# Mutating a nanobody against 7,8-dihydroneopterin aldolase

The surface this nanobody covered was a stretch of helices and a connecting loop, studded with arginines and interspersed with acidic, aromatic and aliphatic side chains. It belongs to a 7,8-dihydroneopterin aldolase from the Bacteroidota/Chlorobiota group. Every structure and outcome here was computed, and none was confirmed by experiment.

Target sequence: MSLGTVRLINAVFYAHHGVMQEEHRIGGRYEVDVSVDLDFKAAAESDDLSRTVDYERIYRLVQELVTRNRFYLIEKLAYLIAQRVLDAYACVQGIEVTVRKPNPPVGGPCDRAEAVYRYRRVGEPA

Starting nanobody: EVQLVESGGGVVQPGGSLRLSCAASGFKFSFYNMSWVRQAPGKGPEWVSSINVMGDITYYADSVKGRFTISRDNSKNTLYLQMNSLRPEDTALYYCAREVIVDSVEFGKSSQGTLVTVSS

Predicted starting complex, target first:
């Protein structure tokens, strides 16, 4: 059994996360990657969306989580996105979620901060 | 499977108060935004209120603003709706729902709702 990967790369949102009160009030730009590993061979052979993940649905889920919450940590956001995707798609064997915050408030020049959450289901074949 | 059990409805006079509860199981409650939806006799479903995963951001339909308060207790897997200053037009069957995608909700499998009747 071979695994393939489906990715949503650099989904961009405006949202109100961070530890600074100014970040919660004014907001900022957030960038999200979602990469899922699954066996999509059956979907590819039959051209059947029901046998794979729907990246449009994943985009909508990410949009909801990013724009309808105010977390202190981008780690929390990355973690929550991963958990919700895993809950929605039992066929996903592994996931990597990256959340990027450009121009982070770190007291000096810094292009971006990011959190990366990685998970694989227990008992996954080697 | 999503299980949502609504309770706390009853018959009350105009101006009265009720507190609805929704006990959730079969999913990770604290990972989902939640909503209350009501259906008056002979009418379609009407969105009432929503709350985010942490419970710190709430939304209300204009018809209930200032009178209803949504809340959640993630440690008890329970959603609440405090209804004050009830009016006859609030008479409806009330359901809780799990938000799936933006502006899309999922009701509990076998959910029956809880009936609120406001009459003199």
């Amino acid at each position: 059994m071979s695994l393939g990967t489906v990715r949503l790369i650099n989904a961009v949102f405006y949202a109100h996360h961070g530890v600074m009160q100014e970040e919660h009030r004014i907001g900022g730009r957030y960038e999200v990657d979602v990469s899922v590993d699954l066996d999509f061979k059956a979907a590819a052979e039959s051209d059947d969306l029901s046998r794979t993940v729907d990246y449009e649905r994943i985009y909508r889920l990410v949009q909801e989580l990013v724009t309808r919450n105010r977390f202190y940590l981008i780690e929390k956001l990355a973690y929550l996105i991963a958990q919700r995707v895993l809950d929605a798609y039992a066929c996903v064997q592994g996931i990597e979620v990256t959340v990027r915050k450009p121009n982070p408030p770190v007291g000096g020049p810094c292009d971006r901060a990011e959190a990366v959450y990685r998970y694989r289901r227990v008992g996954e074949p080697a | 499977e999503v299980q949502l059990v609504e309770s706390g409805g009853g018959v009350v006079q105009p101006g009265g108060s009720l507190r609805l509860s929704c006990a959730a199981s079969g999913f990770k409650f604290s990972f989902y935004n939640m909503s209350w939806v009501r259906q008056a006799p002979g009418k379609g479903p009407e969105w009432v209120s929503s709350i985010n995963v942490m419970g710190d951001i709430t939304y209300y339909a204009d018809s209930v603003k200032g009178r209803f308060t949504i809340s959640r207790d993630n440690s008890k897997n329970t959603l609440y709706l405090q209804m004050n200053s009830l009016r006859p037009e609030d008479t409806a069957l009330y359901y809780c729902a799990r938000e799936v995608i933006v502006d899309s909700v999922e009701f509990g499998k076998s959910s029956q709702g809880t009936l609120v009747t406001v009459s003199s």

Residues are numbered sequentially along each chain, without an antibody numbering scheme. Every mutation was in the binder, and each mutant was built on the running best, initially the starting nanobody.

## Ile57→Phe

For the Ile57→Phe mutant, predicted affinity held steady. Phenylalanine rested against target Arg70, as isoleucine had, and binder Asn52 gained a hydrogen bond to target Asn69. The ring apparently fitted without offering an advantage, so isoleucine stayed.

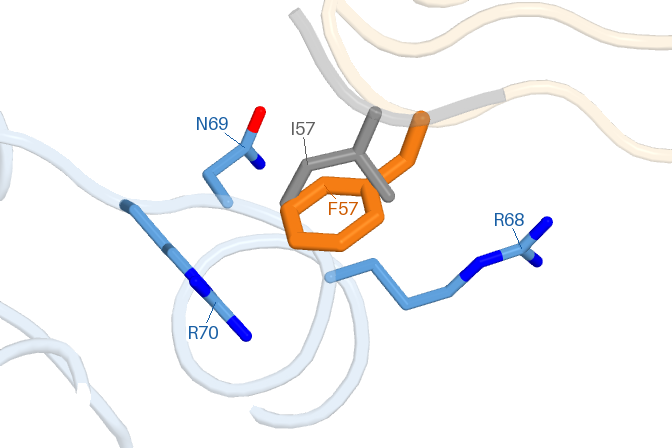
Ile57→Phe is shown with the old side chain in gray, the new one in orange, and target Arg68, Asn69 and Arg70 in blue. Throughout, dashed lines are the polar contacts of just the one model drawn; the description keeps to bonds found in a majority of the models.

## Val53→Tyr + Val100→Pro + Asp103→Ile

The predicted effect of Val53→Tyr + Val100→Pro + Asp103→Ile on binding was strongly unfavorable. Binder Val53 had leaned on target Phe71, and the backbone of binder Val100 had hydrogen-bonded to target Arg84, while binder Asp103 had no consistent partner. The mutant could not be placed reliably. A bulky tyrosine or a loop constrained by proline might explain that, but neither was tested alone.

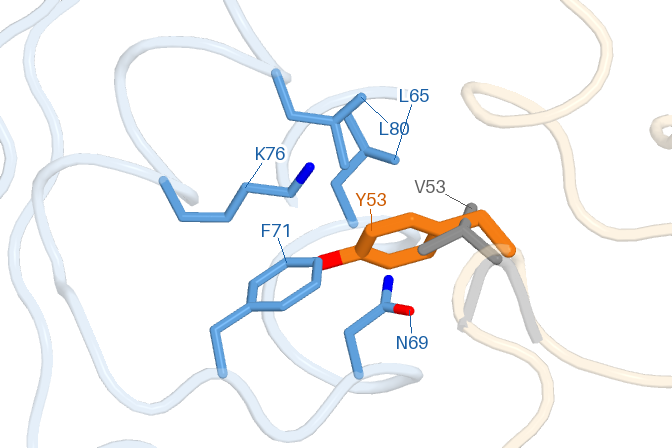
Val53→Tyr is overlaid on the earlier design's pose, near target Asn69, Phe71 and Leu80.

## Phe31→Asp + Val102→Gly

Phe31→Asp + Val102→Gly gave a nanobody predicted to bind far more loosely than the running best. Binder Phe31 had nestled against target Tyr79, Leu80 and Gln83, and binder Val102 against target Glu64. No dependable complex emerged afterward, plausibly because both mutations removed nonpolar packing surface.

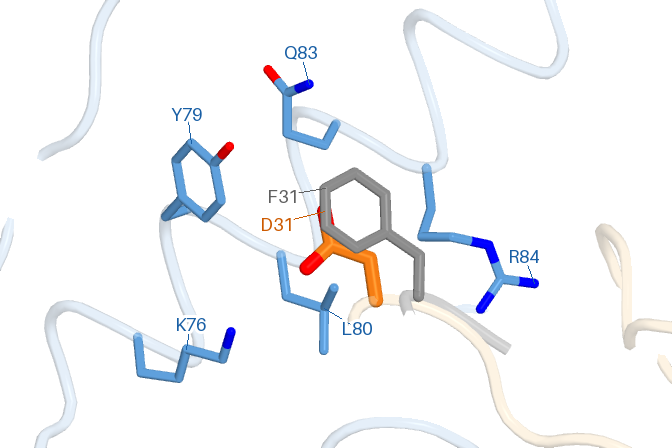
Phe31→Asp is shown beside target Tyr79, Leu80, Gln83 and Arg84.

## Phe31→Met + Ile57→Arg

With Phe31→Met + Ile57→Arg installed, the nanobody was predicted to be an inferior binder, and its position on the target became uncertain. Methionine replaced the flat ring beside target Tyr79 with a flexible chain, while the new arginine brought positive charge to a position that had touched target Arg70. Either could have contributed.

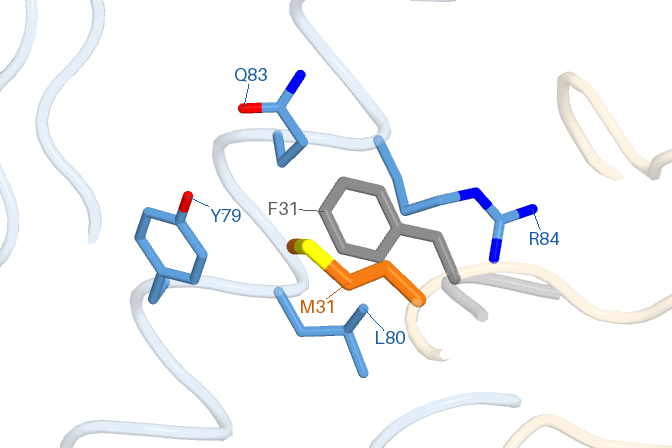
Phe31→Met appears with target Tyr79, Leu80, Gln83 and Arg84.

## Ile57→Pro + Asp103→Asn

Computed affinity after Ile57→Pro + Asp103→Asn stood far below that of the running best, with no trustworthy binding geometry. Proline may have distorted the binder strand that met target Arg70. Binder Asp103 had lacked a stable contact, although losing its negative charge could still matter near so many arginines.

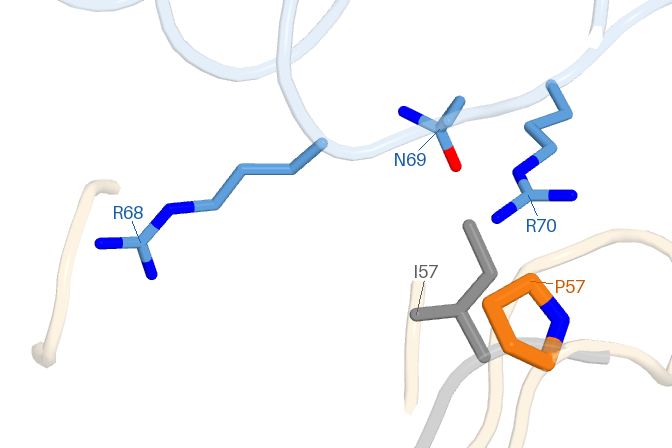
Ile57→Pro is drawn alongside target Arg68, Asn69 and Arg70.

## Tyr32→Arg + Val100→Leu

For the Tyr32→Arg + Val100→Leu mutant, predicted affinity declined steeply. Binder Tyr32 had lain against target Arg84 and hydrogen-bonded to target Asp87, while binder Val100 had held the same arginine through its backbone. The new contacts were uncertain. Leucine can in principle keep a backbone bond, which cast suspicion on the loss of tyrosine without settling the matter.

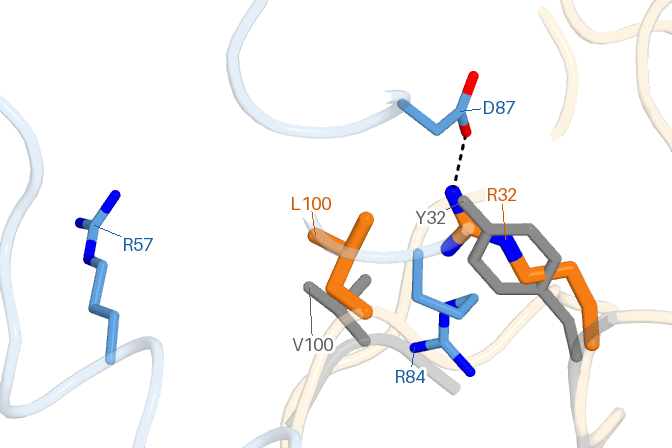
Tyr32→Arg + Val100→Leu is shown with target Arg57, Arg84 and Asp87.

## Tyr32→Lys

On its own, Tyr32→Lys had a strongly unfavorable effect on predicted binding, and the nanobody found no convincing placement. Lysine might have paired with target Asp87, but it also put a positive charge where a ring had supported target Arg84. Lost packing and repulsion were both plausible costs.

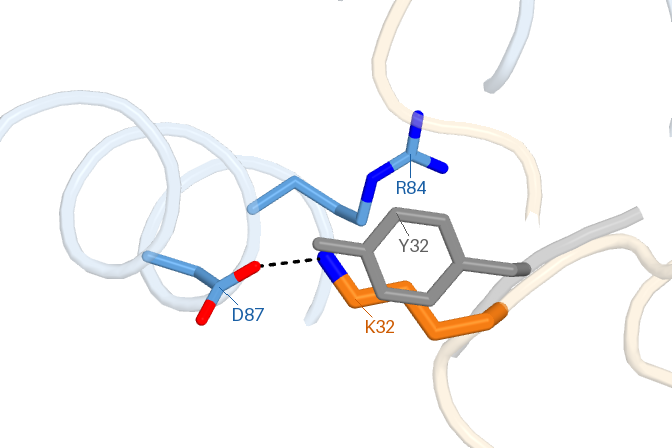
Tyr32→Lys appears beside target Arg84 and Asp87.

## Val53→Trp + Ile57→His

Val53→Trp + Ile57→His produced a much looser predicted binder than the running best. The original aliphatic side chains had touched target Phe71 and Arg70, respectively, and their replacements could not be located with confidence. Both mutants with a large ring at binder position 53 fared badly, suggesting limited room, though both carried other mutations.

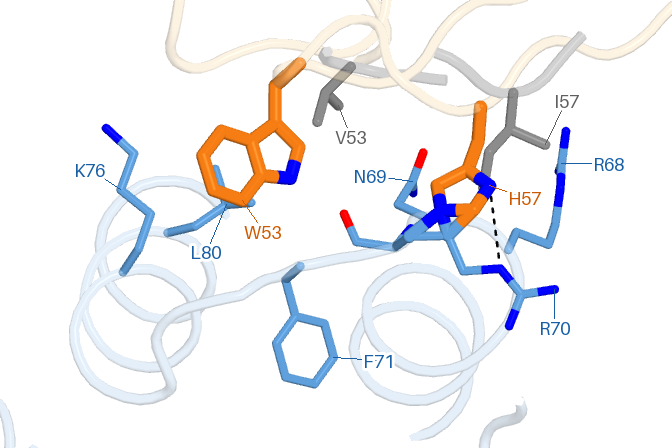
Val53→Trp + Ile57→His is drawn with target Arg68, Arg70, Phe71 and Leu80.

## Tyr59→Trp

With Tyr59→Trp installed, the nanobody was predicted to be a superior binder. Tyrosine had only grazed target Arg68, whereas tryptophan packed against it, and the backbone of binder Val53 gained a hydrogen bond to target Asn69. The broader, electron-rich indole probably offered arginine a better resting surface. This mutant became the running best.

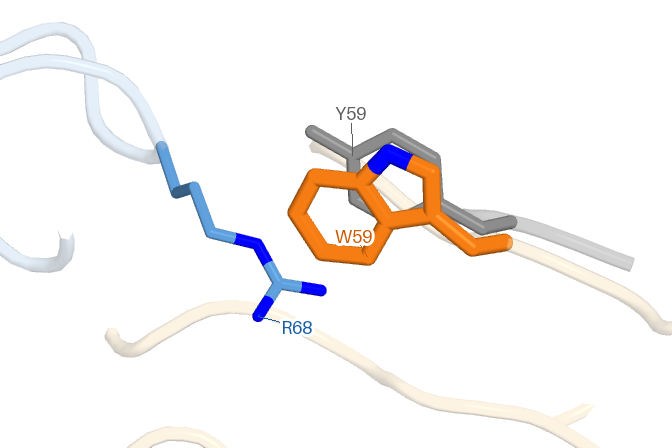
Tyr59→Trp is shown next to target Arg68.

## Tyr32→Trp

Predicted affinity after Tyr32→Trp stood below that of the running best. Tryptophan still lay against target Arg84, but the hydrogen bond to target Asp87 disappeared, as did the bond from the backbone of binder Phe31 to target Arg84. An aromatic face alone seemed insufficient here.

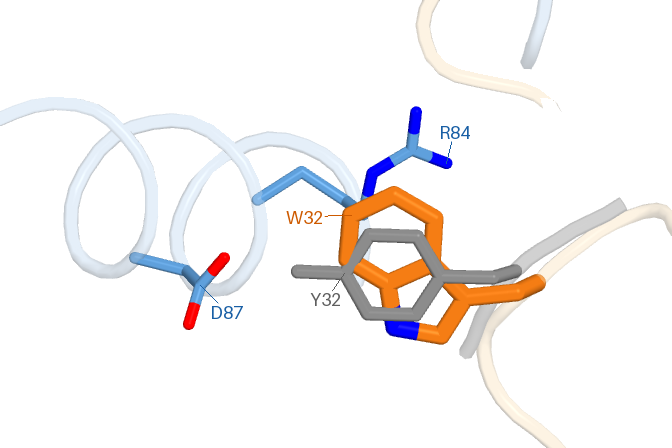
Tyr32→Trp appears with target Arg84 and Asp87.

## Asn52→Arg

For the Asn52→Arg mutant, computed affinity fell sharply, and no reliable arrangement of the complex remained. Binder Asn52 had hydrogen-bonded to the backbone of target Arg68. Arginine was probably too long to reproduce that close contact, and its charge may have been unwelcome on this basic loop.

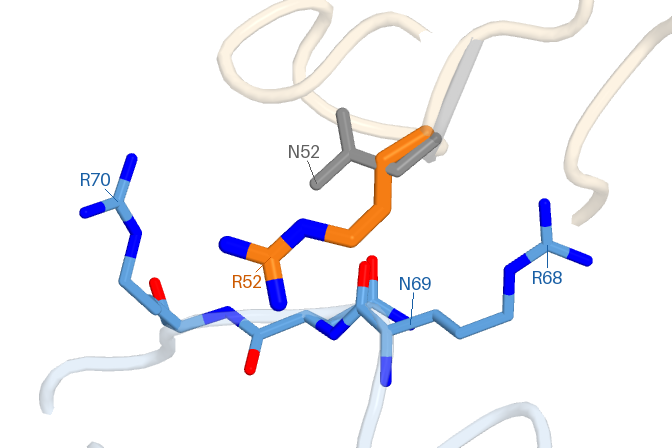
Asn52→Arg is overlaid on the earlier design's pose, beside target Arg68, Asn69 and Arg70.

## Ile57→Tyr + Arg98→Gly + Asp103→Asn

The modelled effect of Ile57→Tyr + Arg98→Gly + Asp103→Asn on binding was highly unfavorable. In the binder, Ile57 had contacted target Arg70, Arg98 had formed a salt bridge with target Asp87, and Asp103 had brushed target Arg60. The mutant's placement was unresolved. Glycine could not keep the salt bridge and may have loosened the loop, but its share of the loss was not isolated.

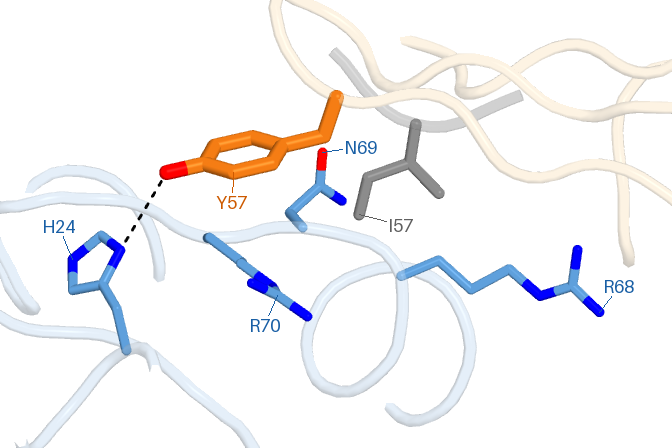
Ile57→Tyr is drawn with target His24, Arg68, Asn69 and Arg70.

## Ile57→Tyr + Trp59→Tyr

Ile57→Tyr + Trp59→Tyr yielded a nanobody expected to bind more loosely than the running best. Binder position 57 switched its packing from target Arg70 to Arg68, which the restored Tyr59 also touched and hydrogen-bonded. Among other shifts, binder Glu99 lost its salt bridge to target Arg68, and binder Val102 moved from target Glu64 to Leu61. The new contacts apparently did not repay the losses, and Trp59 was retained.

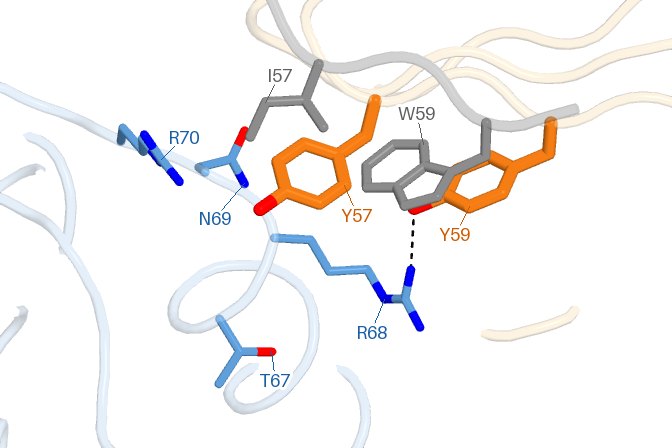
Ile57→Tyr + Trp59→Tyr appears beside target Thr67, Arg68, Asn69 and Arg70.

## Phe31→His + Ile101→Leu

With Phe31→His + Ile101→Leu in place, the prediction was for a better binder. Histidine kept phenylalanine's contacts with target Tyr79, Leu80, Gln83 and Arg84, and leucine kept isoleucine's with target Arg60 and Leu61.

The differences lay nearby. Binder Val53 reached target Leu80, the backbone of binder Val102 bonded to target Glu64, and binder Asn52 replaced Val53 as a hydrogen-bond partner of target Asn69. This suggested a subtle resettling of the interface, attributable to neither mutation alone. Both were carried forward.

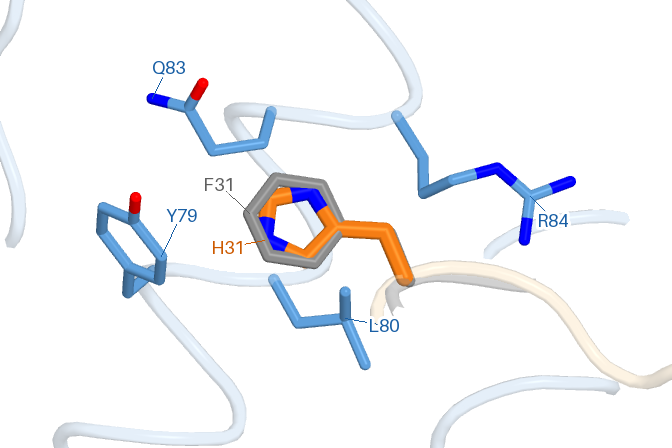
Phe31→His is shown with target Tyr79, Leu80, Gln83 and Arg84.

## Tyr32→Phe + Val100→Tyr + Leu101→Val

Modelled affinity after Tyr32→Phe + Val100→Tyr + Leu101→Val stood far below that of the running best. Phenylalanine stayed against target Arg84 but had no hydroxyl to offer target Asp87. Binder Tyr100 added packing and a hydrogen bond with target Arg57, and binder Val101 still met target Arg60 and Leu61. However, binder Val102 lost its backbone bond to target Glu64, and binder Asp103 lost a salt bridge to target Arg60. The polar losses presumably outweighed the gains.

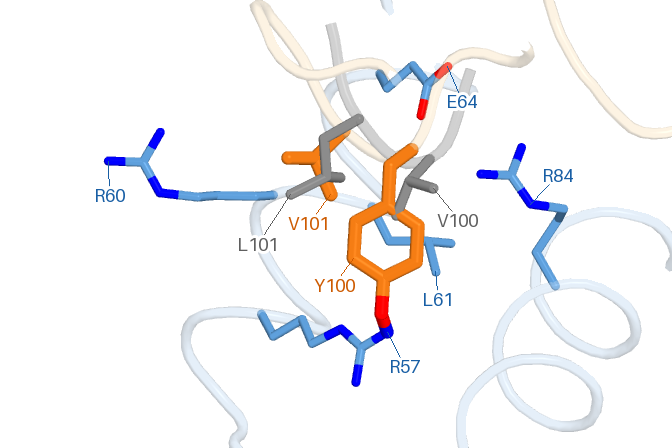
Val100→Tyr + Leu101→Val is drawn with target Arg57, Arg60, Leu61, Glu64 and Arg84.

## Ile57→Leu + Val100→Ile + Ser104→Glu

For the Ile57→Leu + Val100→Ile + Ser104→Glu mutant, predicted affinity improved. Leucine preserved the packing against target Arg70, and isoleucine the backbone bond to target Arg84. Where serine had no regular partner, binder Glu104 formed a salt bridge with target Arg57. A close approach between the negative charges of binder Glu99 and target Glu64 also vanished. Better charge matching was a plausible explanation, though the mutations were not separated. All three joined the running best.

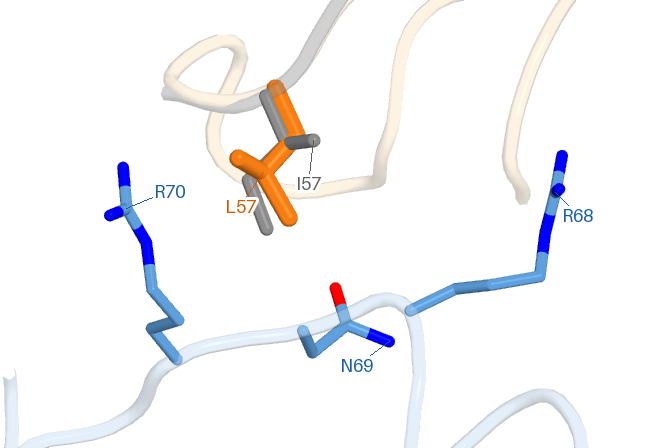
Ile57→Leu appears alongside target Arg68, Asn69 and Arg70.

## Asn52→His

The computed effect of Asn52→His on binding was severely unfavorable, leaving no credible docked structure. Like arginine before it, histidine replaced the small amide that had bonded to the backbone of target Arg68. Together, these single mutations suggested that the site depended on asparagine's size and hydrogen-bond geometry, and Asn52 stayed.

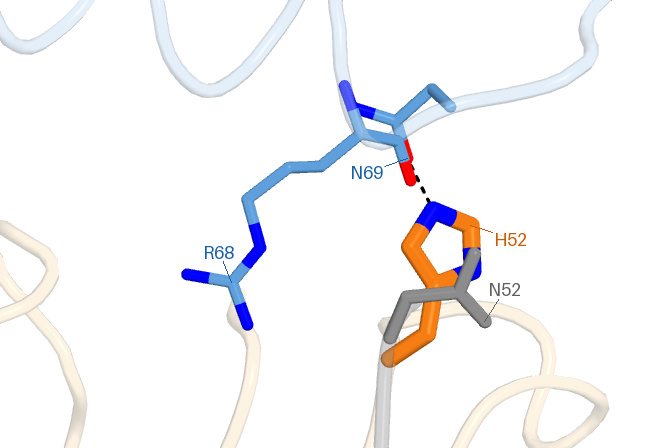
Asn52→His is shown beside target Arg68 and Asn69.

## The resulting nanobody

The best design overall carried Phe31→His + Ile57→Leu + Tyr59→Trp + Val100→Ile + Ile101→Leu + Ser104→Glu. It was predicted to bind far better than the starting nanobody, with a confidently modelled interface.

Final sequence: EVQLVESGGGVVQPGGSLRLSCAASGFKFSHYNMSWVRQAPGKGPEWVSSINVMGDLTWYADSVKGRFTISRDNSKNTLYLQMNSLRPEDTALYYCAREILVDEVEFGKSSQGTLVTVSS

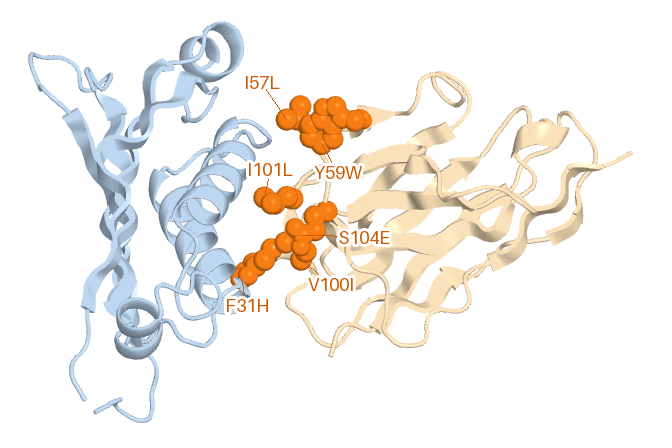
The whole final complex is shown with the target in pale blue, the binder in pale orange, and side chains that differ from the start as orange spheres.

## What this target wants from a binder

The predictions favored meeting the target's arginines with both packing and negative charge. Binder Tyr32, Leu57 and Trp59 lay against target Arg84, Arg70 and Arg68, respectively. Binder Asp56, Glu99, Asp103 and Glu104 formed salt bridges with target Arg70, Arg68, Arg60 and Arg57, in that order.

The clearest preferences came from single mutations in the binder: tyrosine at 32, whose hydroxyl reached target Asp87, a compact asparagine at 52, and tryptophan over tyrosine at 59. Position 57 tolerated isoleucine, phenylalanine or leucine. Combined mutations gave weaker support for a ring at 31 and aliphatic side chains at 53 and 100 through 102. Binder Met54 joined Val53 against target Phe71 but was never varied.

The predictions disfavored a positive charge or a lost hydroxyl at binder position 32, and larger side chains at 52. Less certainly, because these changes came with others, they argued against bulky rings at 53, removing the acid at 103, and putting proline or glycine at positions that touched the target.